The starting design was an antibody Fv that sat against a cupin type-2 domain-containing protein from Bacillota, using all three heavy-chain CDR loops along with CDR-L1 and CDR-L3.

Target: MQVVTVNKIRKEDRPGITMKTIFDESIIEGGRTMMGTVSIPAGARIPIEGFGAHEQDEYGLVLKGSILTMSGGKEYRVSSGQATFIPRGEEHWAYNDGQEDCEIVWILVNR

Starting design: VH: QVQLVQSGAEVKKPGASVKVSCKASGYIFKFLIINWMRQAPGQGLEWMGWIFAGDGETTYADKFQGRVTFTLDTSISTAYMELSRLRSDDTAVYYCARLRPSWFGFITADIWGQGTLVTVSS VL: DVVMTQSPLSLPVTLGQPASISCRSSQSVSWSKSTTGLHWYLQKPGQSPQLLIYEGSKRFSGVPDRFSGSGSGTDFTLKISRVEAEDVGVYYCMQSLKTPFTFGQGTKLEIK

Binder residues carry H: or L: for the heavy or light chain, target residues have no prefix, and numbering is sequential along each chain. All structures and outcomes here were computed, and none was measured in an experiment.

In CDR-H3, H:Trp103 and H:Phe104 lay against the target's His54, while L:Trp31 covered Met34, Trp106 and Leu108 on its strands. H:Ile33, H:Trp50 and H:Phe52 gathered around Pro15 in a target loop. L:Ser32 and L:Ser34 hydrogen-bonded to Gln56, and L:Thr99 to Asp13.

Trial 1 changed L:serine 32 to leucine, and predicted affinity fell. This CDR-L1 position traded its hydrogen bond to Gln56 for packing against Glu25, Met34, Gln56 and Leu108, plus a backbone bond to Asn110. Neighbouring L:Lys33 lost its hydrogen bonds to Glu25 and Gly31, suggesting that the extra bulk disturbed the loop.

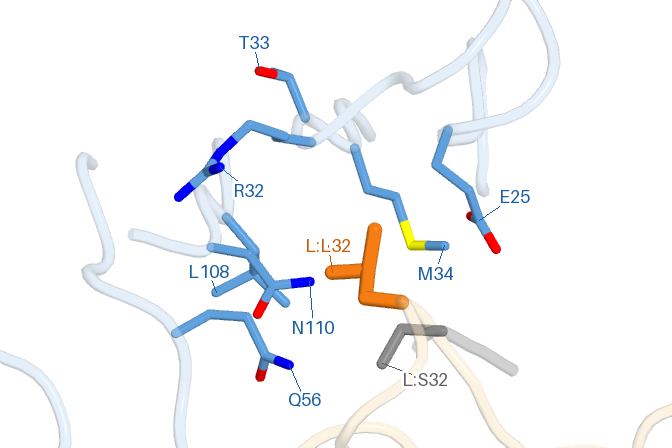
L:serine 32 to leucine near Glu25, Met34 and Gln56, with the old side chain gray, the new one orange and target residues blue. In every panel, a dashed line is a polar contact in that particular model; a bond that most other predictions lack is treated as absent in the text.

Trial 2 combined L:tryptophan 31 to glutamate with L:serine 32 to glycine, and was predicted to diminish binding greatly. The binder could no longer be placed reliably. An acid probably suits the nonpolar patch around Trp106 poorly, and glycine has no hydroxyl for Gln56, but this trial could not separate the effects.

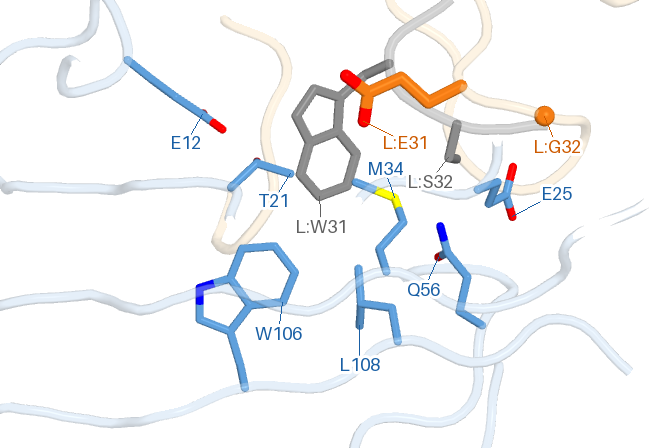
L:tryptophan 31 to glutamate and L:serine 32 to glycine, with Met34, Gln56 and Trp106.

In trial 3, H:glycine 54 to leucine raised predicted affinity. Glycine had made no lasting contact from CDR-H2, whereas leucine reached Gly43 and Ala44. Elsewhere, H:Tyr27 moved its hydrogen bond from Glu49 to the Ile48 backbone, and H:Trp103 gained Ile40. Either the new contacts or a less flexible loop could have helped. The change was carried forward.

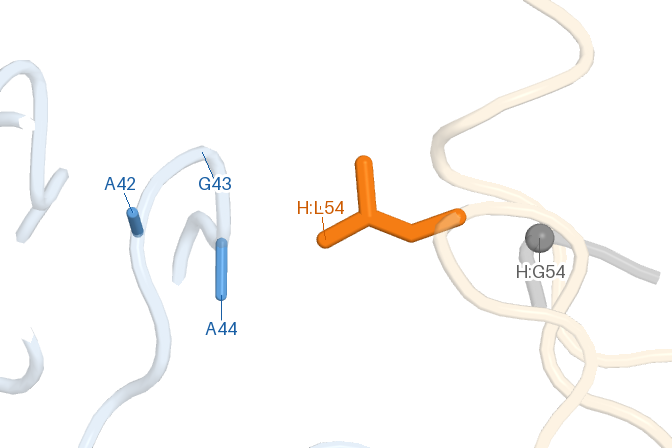
H:glycine 54 to leucine beside Ala42, Gly43 and Ala44.

Trial 4, H:phenylalanine 106 to proline, left predicted affinity level with the best design so far and was not kept. This CDR-H3 position lost its contact with Arg14, but H:Trp50 picked up that residue, perhaps compensating for the missing phenyl ring.

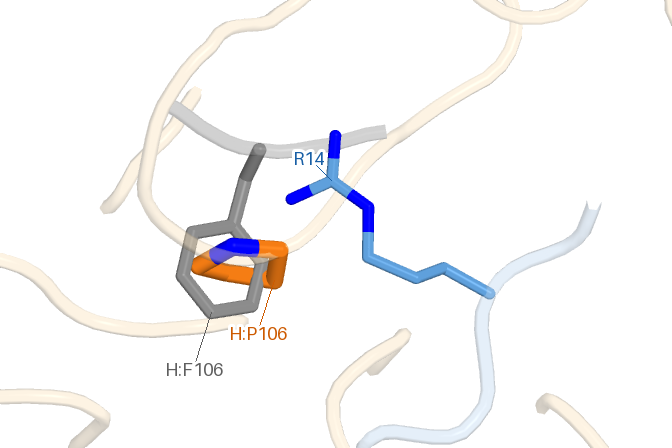
H:phenylalanine 106 to proline beside Arg14.

With L:serine 32 to threonine, the variant in trial 5 was expected to be a weaker binder. Like serine in the best design so far, threonine touched Met34 and hydrogen-bonded to Gln56, so the contacts did not explain the cost of its extra methyl group.

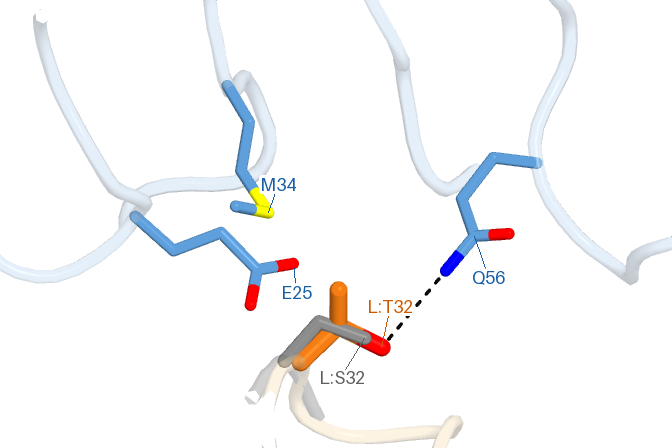
L:serine 32 to threonine with Glu25, Met34 and Gln56.

Trial 6 changed H:phenylalanine 104 to lysine, which was predicted to diminish binding. The ring had nestled among Met19, His54, Glu58, Trp106 and Leu108. Lysine lost His54 and Glu58, forming no salt bridge with the acid. A flexible, charged chain probably filled this largely nonpolar pocket less well.

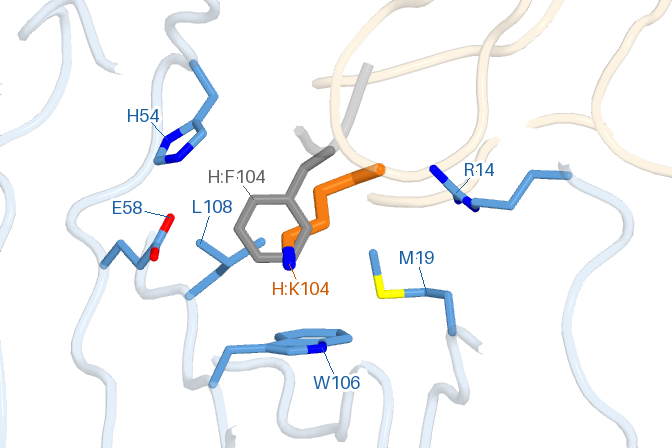
H:phenylalanine 104 to lysine among Met19, His54, Glu58, Trp106 and Leu108.

In trial 7, L:tryptophan 31 to aspartate made predicted affinity fall sharply. Tryptophan had rested on Met19, Met34, Trp106 and Leu108 and hydrogen-bonded to Thr21; with aspartate, no dependable binding arrangement emerged. Serine remained next door this time, so replacing the broad indole with an acid was damaging by itself.

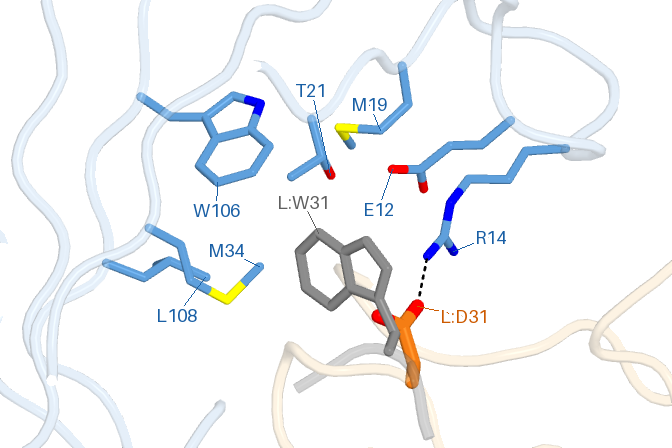
L:tryptophan 31 to aspartate with Met19, Thr21, Met34, Trp106 and Leu108.

Trial 8 took H:phenylalanine 104 to leucine, and predicted affinity fell. Leucine held on to His54 and Leu108 but no longer reached Met19, Glu58 or Trp106. Hydrophobicity alone was apparently not enough, and the ring's size and flat shape probably mattered too.

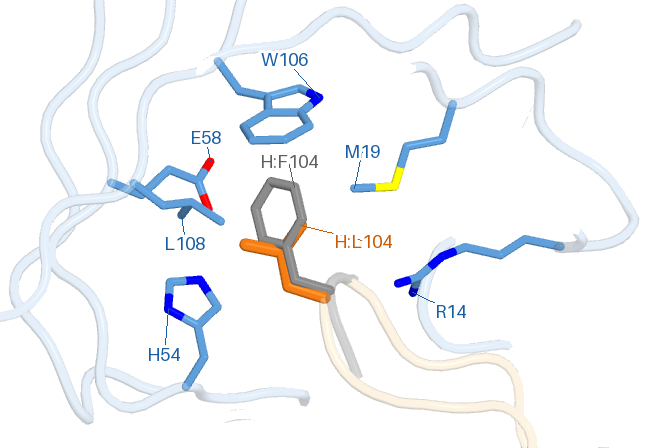
H:phenylalanine 104 to leucine among Met19, His54, Glu58, Trp106 and Leu108.

Trial 9, H:isoleucine 33 to proline, gave what was expected to be a much weaker binder. Isoleucine had leaned on Pro15 from CDR-H1, and the variant's placement was too uncertain to read contacts from. Proline restricts the backbone and lacks an amide hydrogen, so it may have distorted the local fold.

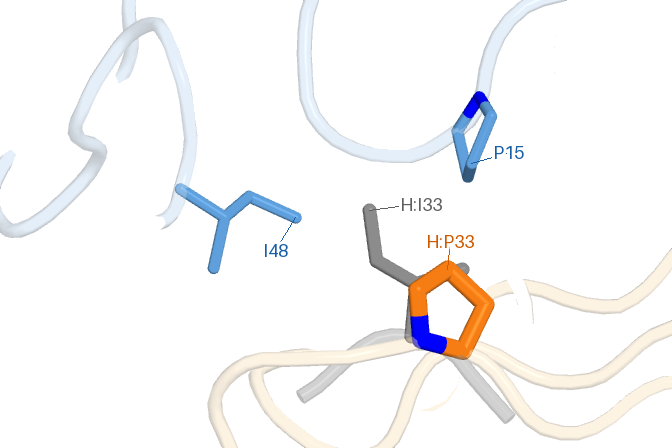
H:isoleucine 33 to proline near Pro15 and Ile48.

In trial 10, H:leucine 54 to lysine made little difference to predicted affinity. A hydrogen bond to the Gly43 backbone replaced the packing against Gly43 and Ala44, suggesting that this site did not require a hydrophobic residue. Leucine stayed.

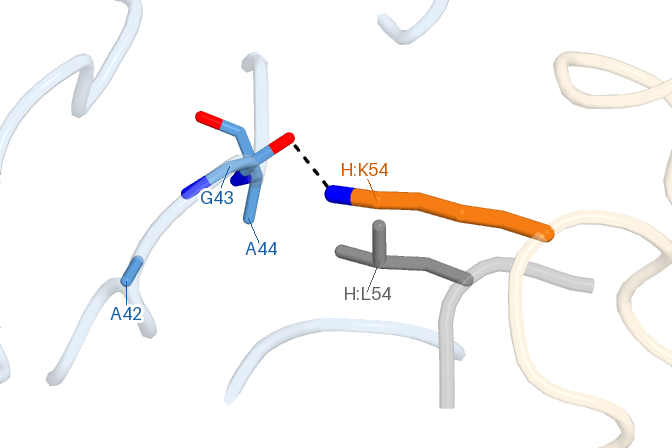
H:leucine 54 to lysine beside Ala42, Gly43 and Ala44.

Trial 11 paired H:phenylalanine 104 to histidine with L:threonine 99 to leucine, and predicted affinity fell steeply. No trustworthy model of the complex resulted. Histidine is smaller and more polar than the ring that had lain against Met19 and Trp106, while leucine in CDR-L3 lacks threonine's hydroxyl for Asp13. Either or both could have been responsible.

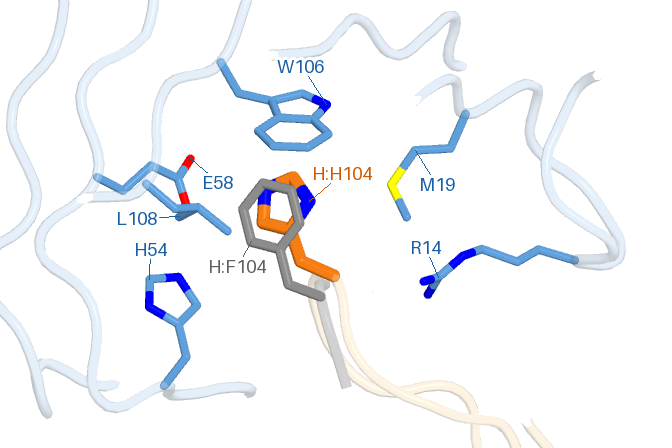
H:phenylalanine 104 to histidine among Met19, His54, Glu58, Trp106 and Leu108.

Trial 12 changed L:serine 32 to phenylalanine and was predicted to diminish binding. The ring spread across a wider surface, including Glu25, Arg32, Met34 and Leu108, but the hydrogen bond to Gln56 disappeared, as did that from L:Trp31 to Thr21. With leucine and threonine also faring worse, this position seemed to prefer serine's small size.

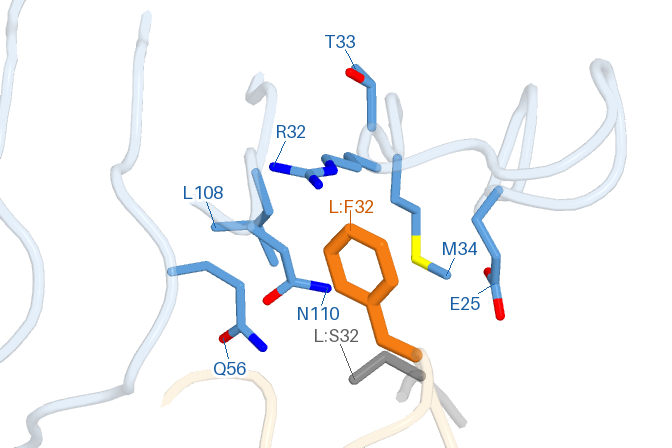
L:serine 32 to phenylalanine with Glu25, Arg32, Met34, Gln56 and Leu108.

After H:leucine 54 to alanine in trial 13, predicted affinity held about steady, and leucine was again retained. Alanine gave up Gly43 and Ala44, while H:Ile33 and H:Phe52 regained Ile48. Since alanine, lysine and leucine performed alike, their advantage may have come from replacing a flexible glycine more than from any particular contact.

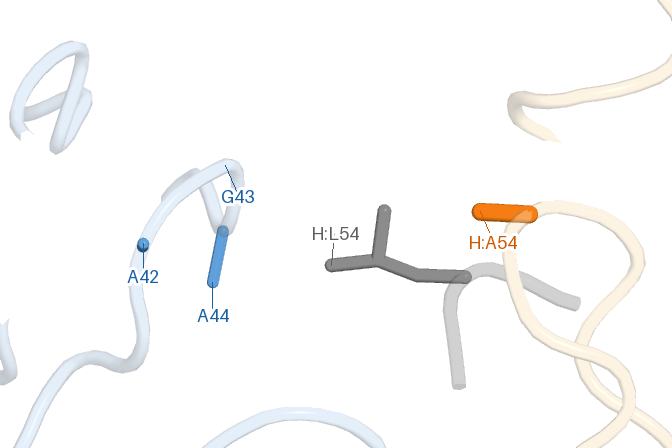
H:leucine 54 to alanine beside Ala42, Gly43 and Ala44.

Trial 14, H:phenylalanine 52 to valine, was predicted to boost binding greatly. In the best design so far, this CDR-H2 ring had touched only Gly16, whereas valine met Pro15 as well. H:Phe31 gained Arg45 and H:Arg98 gained Ile48, although H:Phe106 lost Arg14. The smaller side chain may have let the heavy chain settle more snugly against the target's loops. Valine was carried forward.

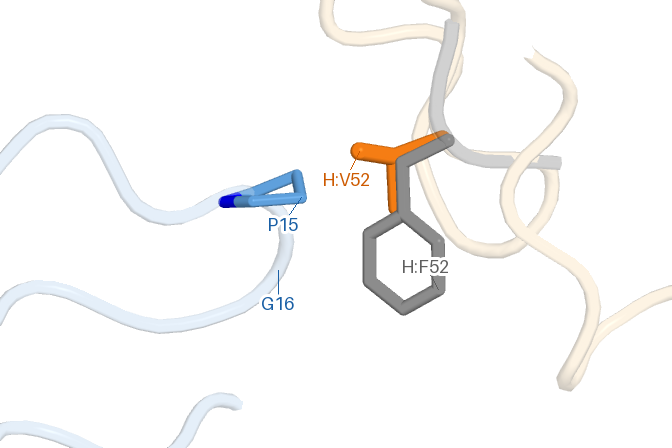
H:phenylalanine 52 to valine beside Pro15 and Gly16.

Trial 15 combined H:arginine 98 to tyrosine with L:threonine 99 to arginine, and the result was expected to be a far weaker binder. Tyrosine in CDR-H3 still touched Ile48 but forfeited the salt bridge to Glu49. The new light-chain arginine formed a salt bridge with Asp13, yet also approached the positively charged Arg10. The lost bridge and the repulsion were both plausible causes, and neither was tested alone.

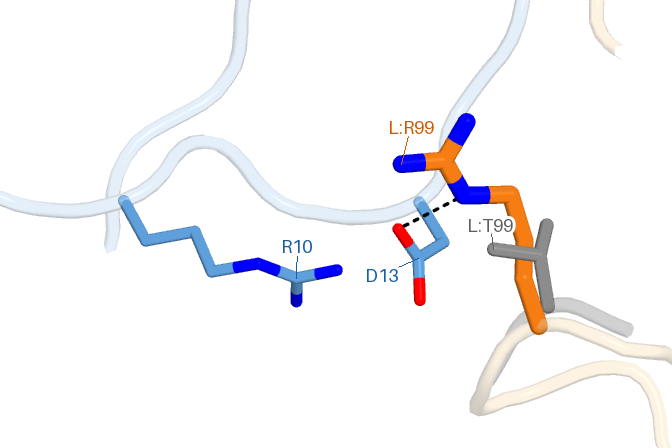
L:threonine 99 to arginine near Arg10 and Asp13.

Trial 16 changed H:proline 101 to glutamine and H:isoleucine 107 to proline, and predicted affinity rose. H:Pro101 had touched Ile48, while glutamine lay against Pro15 and hydrogen-bonded to its backbone. The new proline kept isoleucine's contact with Pro15 but lost Arg14, which H:Phe106 regained. H:Arg100 also gained Pro47 and a hydrogen bond to the Glu49 backbone. The pair may have reshaped CDR-H3, though neither change could be credited separately. Both were kept.

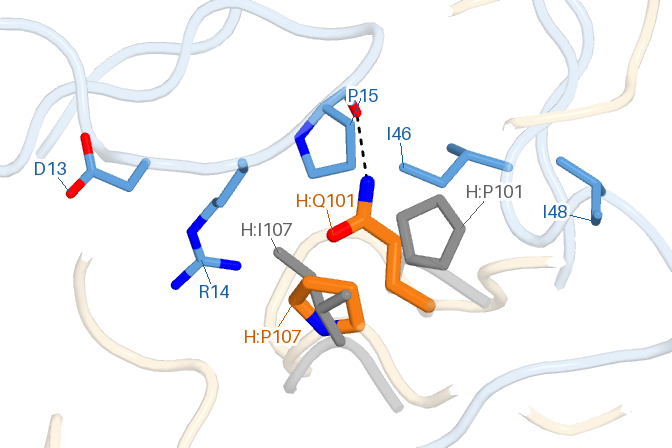
H:proline 101 to glutamine and H:isoleucine 107 to proline, with Arg14, Pro15 and Ile48.

In trial 17, H:valine 52 to isoleucine left predicted affinity essentially unchanged. Valine, which by then touched only Gly16, gave way to a side chain that touched Pro15 instead. Either branched aliphatic residue seemed to fit, and valine stayed.

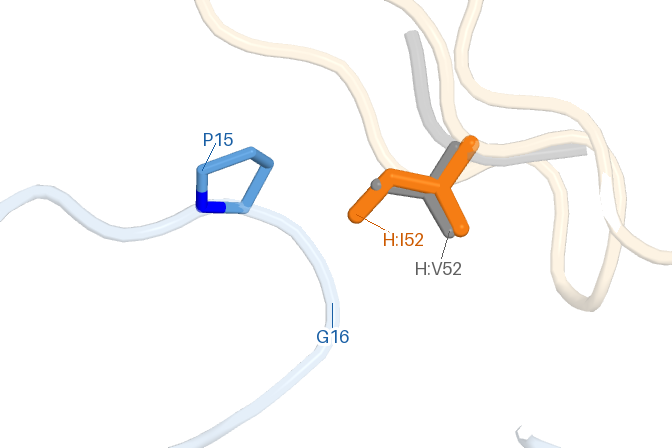
H:valine 52 to isoleucine beside Pro15 and Gly16.

The best design overall came from trial 16 and was expected to be a much stronger binder than the start, with a confidently modelled interface. It carried H:phenylalanine 52 to valine, H:glycine 54 to leucine, H:proline 101 to glutamine and H:isoleucine 107 to proline.

Final design: VH: QVQLVQSGAEVKKPGASVKVSCKASGYIFKFLIINWMRQAPGQGLEWMGWIVALDGETTYADKFQGRVTFTLDTSISTAYMELSRLRSDDTAVYYCARLRQSWFGFPTADIWGQGTLVTVSS VL: DVVMTQSPLSLPVTLGQPASISCRSSQSVSWSKSTTGLHWYLQKPGQSPQLLIYEGSKRFSGVPDRFSGSGSGTDFTLKISRVEAEDVGVYYCMQSLKTPFTFGQGTKLEIK

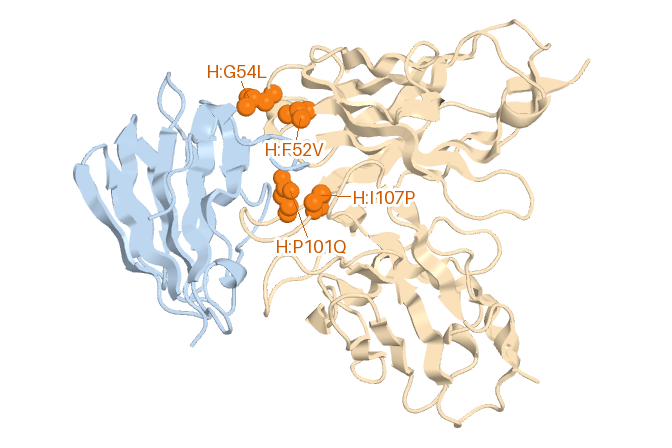
The final complex, with the target pale blue, the binder pale orange and side chains that differ from the start as orange spheres.

Against this target, the predictions favored large aromatic side chains on the surface around Trp106 and Leu108, supplied by L:Trp31 and H:Phe104, with the small hydroxyl-bearing L:Ser32 beside them for Gln56. Around Pro15 and Gly16, they favored branched aliphatic residues, H:Ile33 and either valine or isoleucine at H:52, together with the H:Gln101 and H:Pro107 pair. They also supported keeping H:Arg98 for Glu49 and L:Thr99 for Asp13, although that evidence came only from paired changes. Position H:54 accepted every tested replacement for glycine, and H:106 tolerated proline. The choices that lowered predicted affinity were an acid at L:31, larger residues at L:32, lysine or leucine at H:104, and proline at H:33.